The target is an Fe2OG dioxygenase domain-containing protein from Bacteroidota, possibly one domain of it, and the binder is a 124-residue nanobody.

Target sequence: MNSFFSEDNWINWVDALSENHYVVIDNILPTEVLHDLKSSFDERVQEEQLRKAAIGTLNQKHVDRSIRGDEILWLDQNIADRRIRTFFDLADEIKQNLNRYCYLSLSGYEFHFAHYPVGTFYKRHLDQFQGRNNRLISMILYLNEDWKPEYGGQLHLFLEDGREETILPTFGRMVMFKSDVLEHEVMLTAHDRYSITGWMLYQPVGLGFLEAAPVH

Starting nanobody: QVQLQESGGGLVQAGGSLRLSCTVSGRTSSNYVMGWFRQAAGKGREFVAAMDWSFGTTYHTDSVKGRFTISKDSAKNTMYLQMNSLKPEDTAVYYCAHSDGGLRAVRPESWDNWGQGTQVTVSS

Folding the sequences together gives this model.
């Protein structure tokens, strides 16, 4: 397996995650790879919209309720799309280094594309209490090109010492944070906001894999 | 409990302007969203605009974009809706709203507290 990052990078990031309960890593992947991920996302969104439109043509009530919302598209490691494979290679490296340096027993992960439509905001919450107890590390890779501060859509973290941190969803930025520690919210967005979002999992067994996603 | 009071409604001719005000009082969280809705006779409440109070991000529905502007004066705990180029279809009762835990600004269910409403009537 080719390493994306040096051991020194991983130690610094793991130290930040351990000490602050979150870490922000800019330019986590080459720009070309990030564009490929966004292209894959756009293609899948278009395919899903075409599927919904076909269903809506046959079911008028469903079309009226098919409103752009917090839409997610789960990613499968067995997908033939090479653009997605590169992201999973990175995820494997992250998992391995978290286990090595944080003494975690991570056995898997789950990721999805996420779209926050304009006018969306998400109340303060803690990820581990959103239906899955085995989610240990929350991870977000932002795919928003040319994001300006006035667009809003910040990830707002509530730290244990009472401080607050605000993170813009800029292109190629990865945020990792402890799912059971940091409450957070997503601030009102004036533009469509795209990411890959997911979790590193401890003992991902049983029926928990099928619990509700934030999109329907 | 957050309390909201609208003012500034009235009768205006098409093409005219009005500025609505919403005074906010009571206990609020540190981060919240304020918004304007309107309700024409016989219809449900329709989203007009929203603003993140702390960071100032604004979002306007397409039918008012470019004509209406949401803003605030933090020192007065007051939100405004500047309405320009008014049309008869803008005739409605306008409500201000507050949320510190929503999901979709366009949905009335995302809002925790509402004002009493102020009538705006746009004549031909």
């Amino acid at each position: 397996m080719n390493s994306f990052f040096s051991e020194d990078n991983w130690i610094n990031w793991v130290d930040a995650l351990s000490e602050n309960h979150y870490v922000v890593i800019d330019n986590i992947l080459p720009t070309e790879v990030l564009h490929d991920l966004k292209s894959s996302f756009d293609e899948r969104v278009q395919e899903e919209q075409l599927r919904k439109a076909a269903i809506g043509t046959l079911n008028q009530k469903h079309v009226d309720r098919s409103i752009r919302g917090d839409e997610i598209l789960w990613l499968d490691q067995n997908i033939a799309d090479r653009r997605i494979r590169t992201f999973f290679d990175l995820a494997d490296e992250i998992k391995q280094n978290l286990n090595r340096y944080c003494y975690l027993s991570l056995s898997g992960y789950e990721f999805h594309f996420a779209h926050y439509p304009v006018g969306t905001f998400y109340k303060r919450h803690l990820d581990q209490f959103q239906g899955r107890n085995n989610r240990l590390i929350s991870m977000i890779l932002y795919l928003n090109e040319d994001w300006k501060p006035e667009y809003g859509g910040q990830l707002h973290l509530f730290l244990e010492d009472g401080r607050e941190e605000t993170i813009l969803p800029t292109f190629g930025r990865m945020v990792m944070f402890k799912s059971d520690v940091l409450e957070h919210e997503v601030m009102l967005t004036a533009h469509d906001r795209y990411s890959i979002t997911g979790w590193m999992l401890y003992q991902p067994v049983g029926l928990g894999f099928l619990e509700a996603a934030p999109v329907h | 409990q957050v309390q909201l009071q609208e003012s500034g409604g009235g009768l205006v001719q098409a093409g005219g302007s009005l500025r609505l005000s919403c005074t906010v009082s009571g206990r609020t969280s540190s981060n919240y969203v304020m918004g304007w809705f309107r309700q024409a006779a016989g219809k449900g409440r329709e989203f007009v605009a929203a603003m993140d109070w702390s960071f100032g991000t604004t979002y306007h529905t397409d039918s008012v974009k470019g004509r209406f502007t949401i803003s605030k004066d933090s020192a007065k705990n007051t939100m405004y809706l500047q309405m320009n180029s008014l049309k008869p279809e803008d005739t409605a009762v306008y409500y201000c709203a507050h949320s510190d835990g929503g999901l979709r600004a366009v949905r009335p269910e995302s809002w925790d507290n509402w004002g009493q409403g102020t009538q705006v009537t746009v004549s031909s």

The site is mostly loops. At the start, the nanobody's CDR3 lies along target G119 to Y122, CDR1 meets target F121, E185, M187 and L188, and CDR2 covers a patch including target V118, G152, H156 and A190. Numbering is sequential along each chain, not an antibody scheme.

All structures and binding effects here are model predictions, and experiments might show something different. Each variant is made from the baseline, the best design so far.

## Variant 1: G102S + S110I

In CDR3, G102 grazes target F121, Y122 and K123, while S110 just reaches target F121. The variant ranks far lower than the starting design and has no reliable placement. A side chain at 102 may crowd the loop or restrict its shape, though the isoleucine could also be responsible.

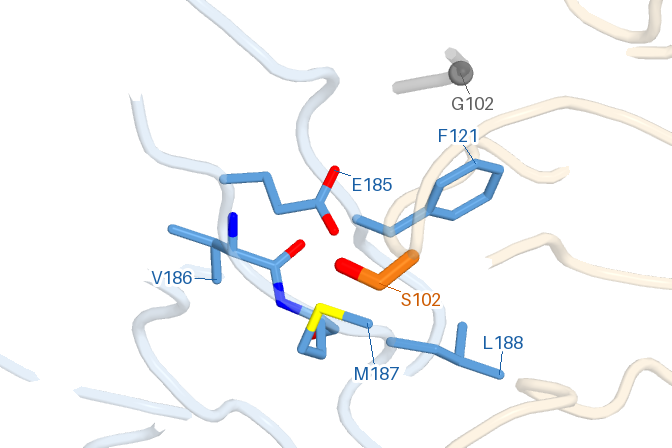
G102S overlaid on the baseline pose near target F121 and E185 to L188, with the old side chain gray, the new one orange and target residues blue. Here and below, any dashes link polar atoms that lie close in one sampled model; only those that persist from model to model count as bonds in the text.

## Variant 2: T57K + R104K

T57 in CDR2 rests against target G152 and A190; R104 in CDR3 skims target I67, G69 and G119 to F121. The modelled interaction gets much weaker, leaving the pose uncertain. Lysine may be too long for threonine's spot, and at 104 it keeps arginine's charge but offers fewer hydrogen bonds.

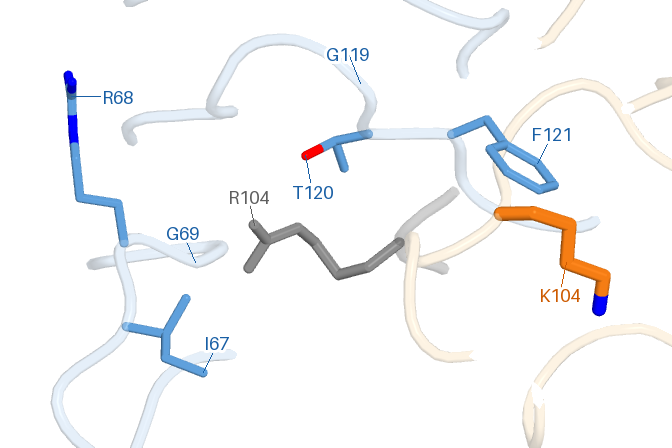
R104K overlaid on the baseline pose near target I67 to G69 and G119 to F121.

## Variant 3: F55D + Y59S

Both edits replace CDR2 rings: F55 lies against target H156, T166 and M187, and Y59 against target V118 and G119. This pair greatly underperforms in silico, with no dependable complex. Small polar side chains probably cover these surfaces poorly, but either loss could dominate.

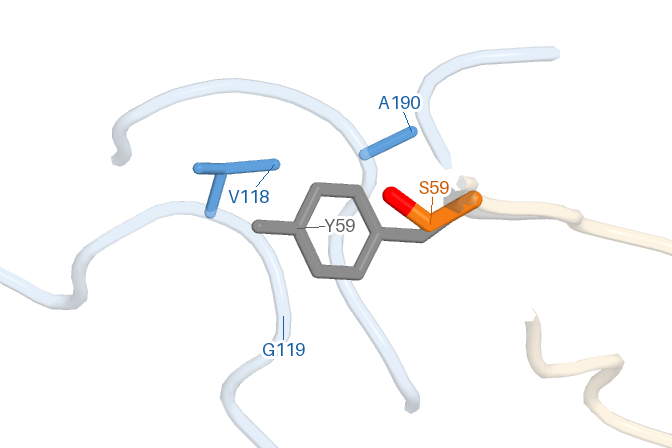
Y59S overlaid on the baseline pose near target V118, G119 and A190.

## Variant 4: G101S + L103R

In CDR3, G101 brushes target F121 and K123. L103 leans on target Y122 and shares a backbone hydrogen bond with target F121. The variant ranks far lower, and its contacts are unresolved. A long cation may sit poorly near target K123, or the loop may need glycine's flexibility.

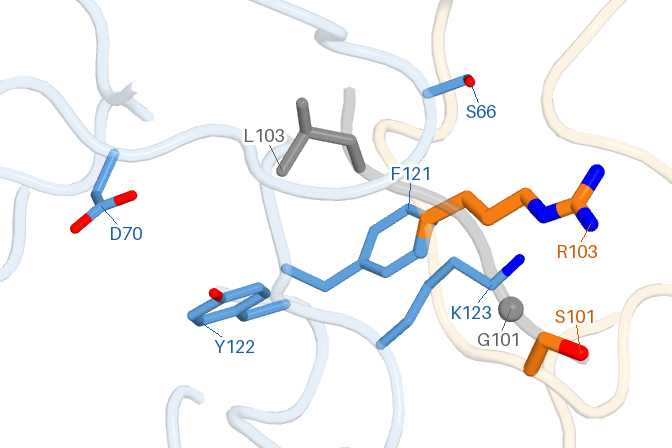
G101S + L103R with target S66, D70 and F121 to K123.

## Variant 5: F55L + Y59T

Leucine replaces the CDR2 ring on target H156, T166 and M187, and threonine replaces the one on target V118 and G119. The modelled interaction is much weaker, and no trustworthy pose emerges. Keeping 55 hydrophobic is not enough in this pair, perhaps because threonine cannot span the surface that Y59 covers.

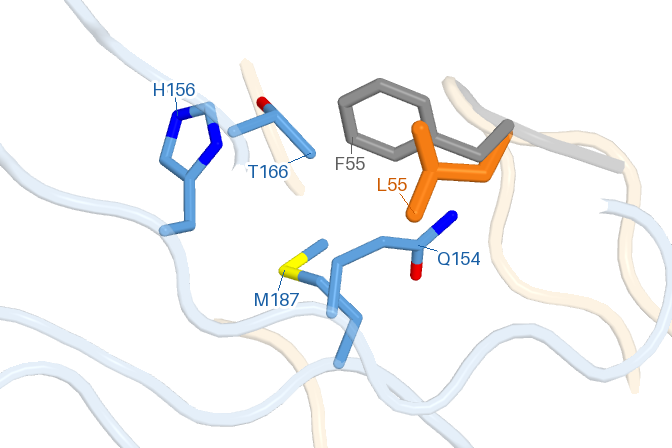
F55L overlaid on the baseline pose near target Q154, H156, T166 and M187.

## Variant 6: S30A + G102K + R107A

S30 in CDR1 has no persistent contact. In CDR3, G102 lightly meets target F121 to K123, and R107 grazes target I67. The combination underperforms by a wide margin in silico and cannot be placed reliably. Lysine at 102 could crowd the loop or repel target K123, although the alanines may contribute.

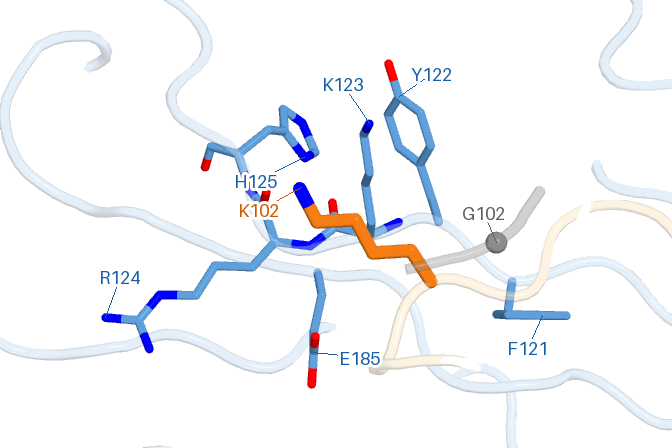
G102K overlaid on the baseline pose near target F121 to H125 and E185.

## Variant 7: T57M + A105F

T57 contacts target G152 and A190. A105 in CDR3 sits against target G119 and F121, its backbone hydrogen-bonded to that glycine's. With both enlarged, the design ranks far lower and lacks a clear pose. Extra bulk plausibly prevents the close approach that backbone pairing requires.

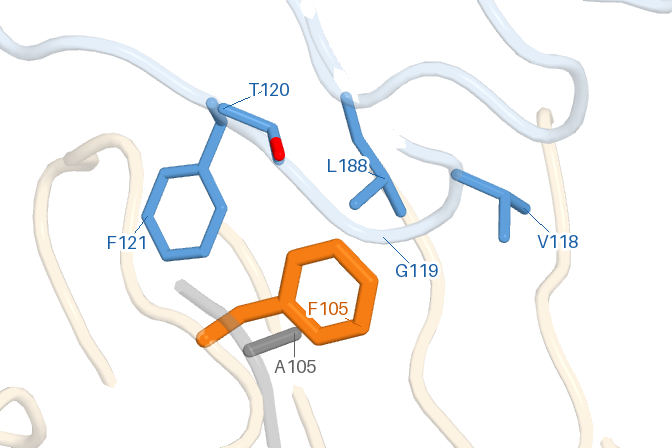
A105F overlaid on the baseline pose near target V118 to F121 and L188.

## Variant 8: A50K + R104W + R107T

All three original residues make glancing contacts: A50 in CDR2 with target L188, R104 with the target loops around G69 and T120, and R107 with target I67. The modelled interaction weakens sharply, and the arrangement is uncertain. Lysine may be unwelcome beside a hydrophobic leucine, or CDR3 may miss its arginines.

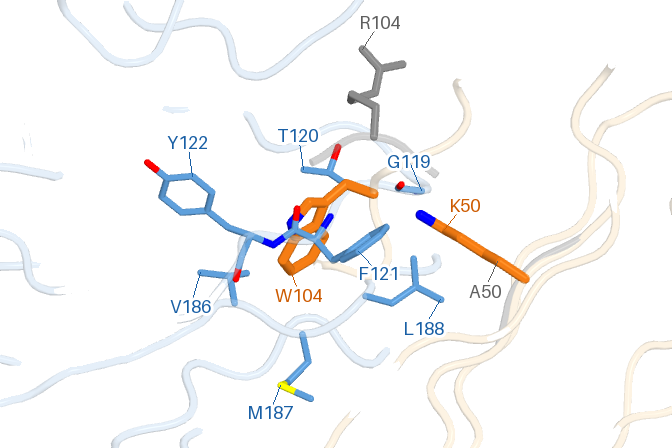
A50K + R104W overlaid on the baseline pose near target G119 to Y122 and V186 to L188.

## Variant 9: F55N + S99Y

F55 covers target H156, T166 and M187, while S99 in CDR3 abuts target F121. This variant ranks far below the baseline, without a credible pose. Tyrosine may overfill the space beside target F121, but its effect cannot be separated from the edit at 55.

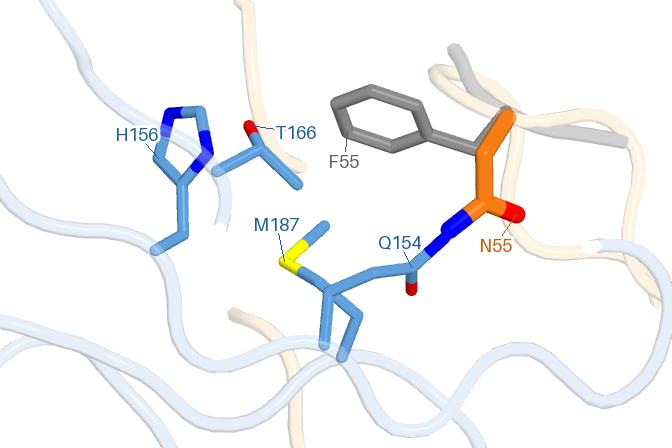
F55N overlaid on the baseline pose near target Q154, H156, T166 and M187.

## Variant 10: N31D + G102E

N31 in CDR1 hydrogen-bonds to target E185 and touches target M187; G102 skirts target F121 to K123. In silico, the pair underperforms heavily and yields no reliable contacts. Aspartate lacks asparagine's side-chain donor and probably repels target E185, while glutamate adds bulk at 102.

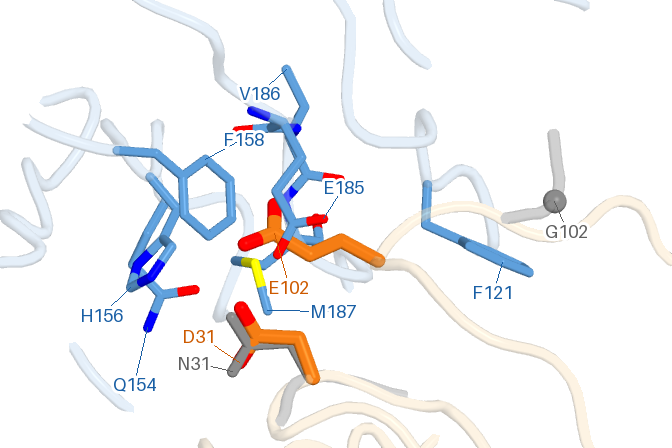
N31D + G102E overlaid on the baseline pose near target F121, H156, F158, E185 and M187.

## Variant 11: V33A + F55Y

V33 in CDR1 nestles against target F121 and L188, and F55 against target H156, T166 and M187. The modelled interaction gets far weaker, with the placement in doubt. Alanine may leave a hydrophobic gap, or the added hydroxyl at 55 may fit poorly. The starting design is still the baseline.

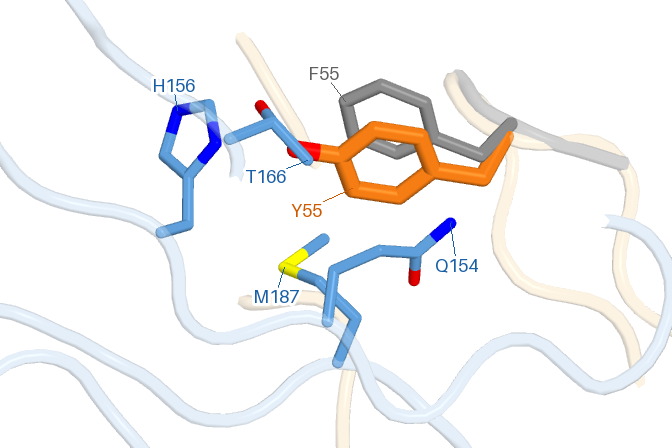
F55Y overlaid on the baseline pose near target Q154, H156, T166 and M187.

## Variant 12: S99T + L103N

In CDR3, S99 touches target F121, and L103 pairs with that residue's backbone while resting on target Y122. The variant ranks higher, and both edits enter the baseline.

T99 still contacts target F121. N103 keeps the backbone bond but leaves target Y122, instead hydrogen-bonding to the backbone of target I67 and lying against target G69. Elsewhere, V33 loses its packing with target L188, and A105 with target F121. A short amide suits exposed backbone, and threonine's methyl may improve the fit against the ring, but neither edit is tested alone.

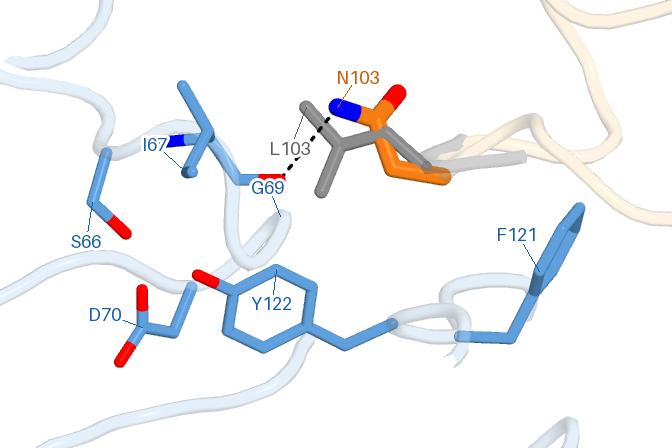
L103N with target S66, I67, G69, D70, F121 and Y122.

## Variant 13: Y32F + V106S + W111Y

Y32 in CDR1, like V106 and W111 in CDR3, has no lasting contact with the target. The variant outperforms the baseline in silico, and all three edits carry forward.

The new residues make no lasting contact either, so the interface does not explain the gain. An indirect effect on loop shape is possible.

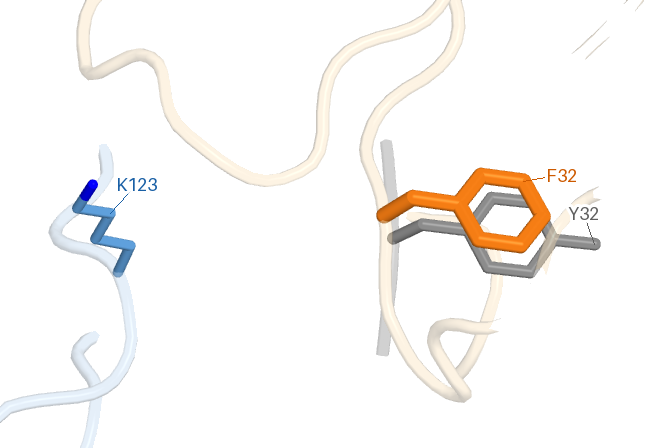
Y32F with target K123.

## Variant 14: S54L + F55G

In CDR2, S54 has no regular partner, whereas F55 lies on target H156, T166 and M187. The modelled interaction gets stronger, making this the new baseline.

L54 now presses against target M187, which G55 only grazes. D52 also gains contact with that methionine, S30 hydrogen-bonds to target E164, and T57 bonds to the backbone of target G152. Leucine seems to take over the hydrophobic role, while glycine may let the loop settle differently. The F55 ring is thus dispensable in this setting. Earlier replacements lacked L54 and came with other edits that could explain their losses.

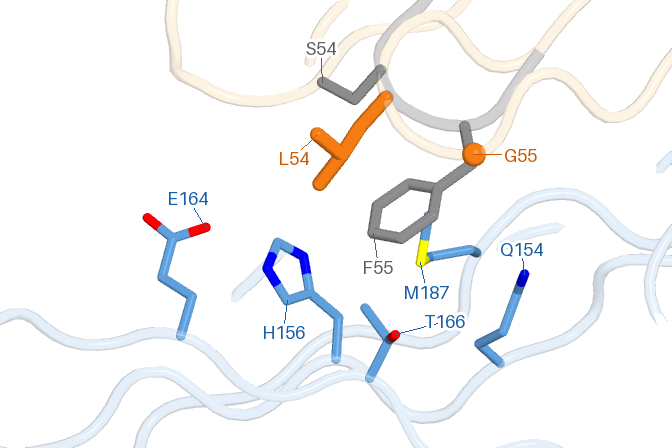
S54L + F55G with target Q154, H156, E164, T166 and M187.

## Variant 15: S30D + D52P + T57I

S30 hydrogen-bonds to target E164, and D52 sits on target M187 and L188. T57 bonds to the backbone of target G152 and touches target A190. The variant ranks far lower, with no dependable pose. Each edit has a plausible cost: aspartate faces another acid, proline constrains CDR2, and isoleucine lacks threonine's hydroxyl.

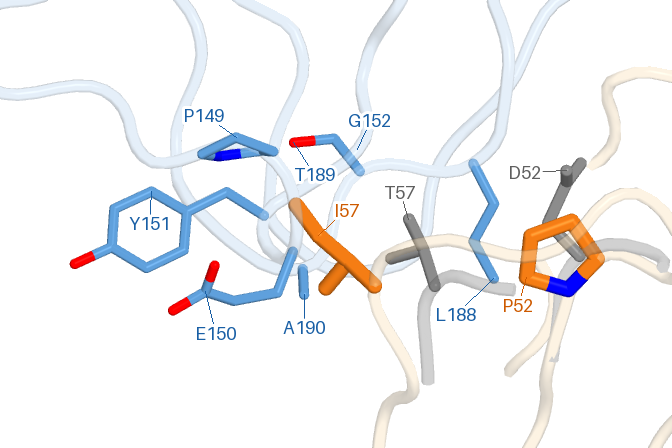
D52P + T57I overlaid on the baseline pose near target P149 to G152 and L188 to A190.

## Variant 16: Y59Q + G102A

Y59 covers target V118 and G119, and G102 is in faint contact with target F121 and K123. The modelled interaction becomes much weaker, and the geometry is unresolved. Glutamine may be a poor substitute for a flat ring, or even a methyl at 102 may disturb CDR3.

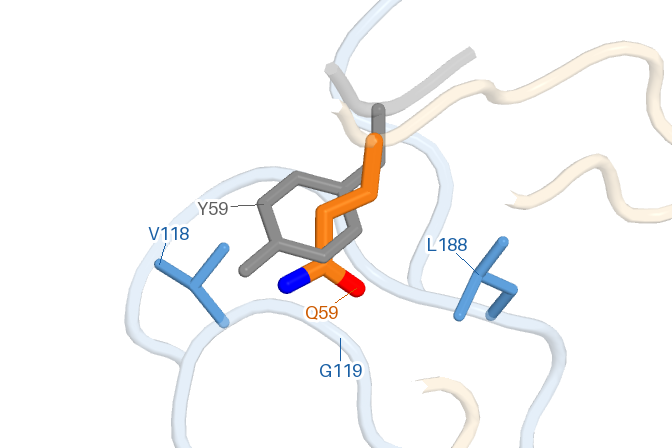
Y59Q with target V118, G119 and L188.

## Variant 17: G55F + G102W

Two glycines become aromatic: G55, which brushes target M187, and G102, at the edge of target F121 and K123. The result greatly underperforms in silico and has no convincing placement. The restored ring may compete with L54 for space, and tryptophan may distort CDR3.

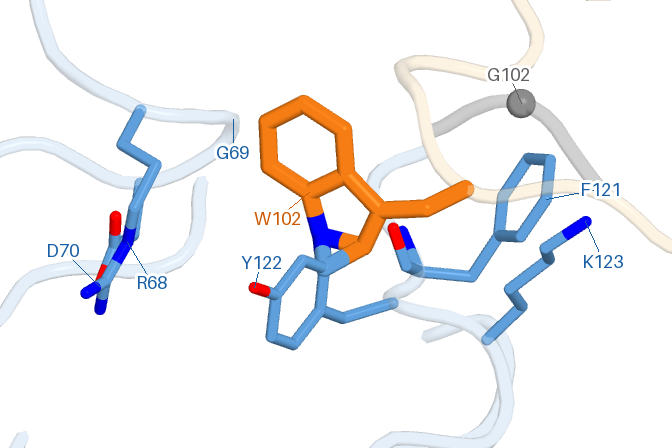
G102W with target R68 to D70 and F121 to K123.

## Variant 18: V33M + R104I

V33 contacts target F121. In this baseline, R104 forms a salt bridge with target E71 and lies along target T120. The variant ranks far lower and is not kept.

M33 reaches both target F121 and L188, while I104 rests on target G69 and loses the arginine's contacts. N31 gains a hydrogen bond to target K123 and T57 gains contact with target L188, but T99 loses its packing with target F121. The missing salt bridge may outweigh the additions, and methionine may also displace T99.

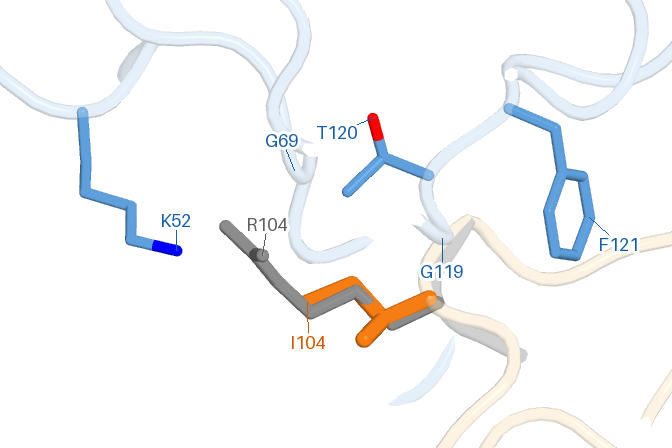
R104I, with the old binder overlaid on the new pose, near target K52, G69 and G119 to F121.

## The resulting design

Variant 14 is the best overall, carrying Y32F + S54L + F55G + S99T + L103N + V106S + W111Y. It ranks far higher than the start, and its interface is predicted with confidence.

Final nanobody: QVQLQESGGGLVQAGGSLRLSCTVSGRTSSNFVMGWFRQAAGKGREFVAAMDWLGGTTYHTDSVKGRFTISKDSAKNTMYLQMNSLKPEDTAVYYCAHTDGGNRASRPESYDNWGQGTQVTVSS

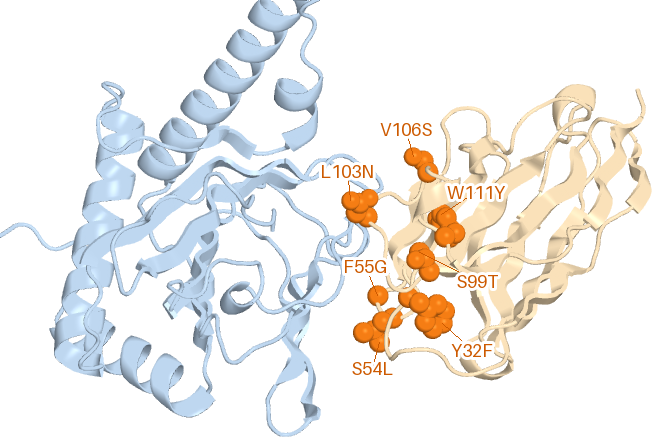
The final complex, with the target pale blue, the binder pale orange and side chains that differ from the start as orange spheres.

## What this target wants

The predictions favor a CDR3 that pairs backbone to backbone with the target, through N103 to target F121 and A105 to target G119. Compact side chains at 33 and 99 meet the ring of target F121, and a long cation at 104 reaches target E71. N103's bond to target I67 is not among the final design's steady contacts, so it is less clearly needed.

In CDR2, they favor leucine at 54 on target M187 with glycine beside it, D52 against target M187 and L188, a small hydroxyl-bearing residue at 57 for target G152, and an aromatic at 59 over target V118 and G119. In CDR1, neutral hydrogen-bond donors at 30 and 31 suit target E164 and E185.

The predictions disfavor variants with acids at 30 or 31, added bulk at 57 or 105, a large ring at 99, or the loss of Y59 or R104. Every variant replacing G102 also ranks far lower, despite that glycine's slight contacts. Since all edits come in combinations, these preferences for single positions remain inferences.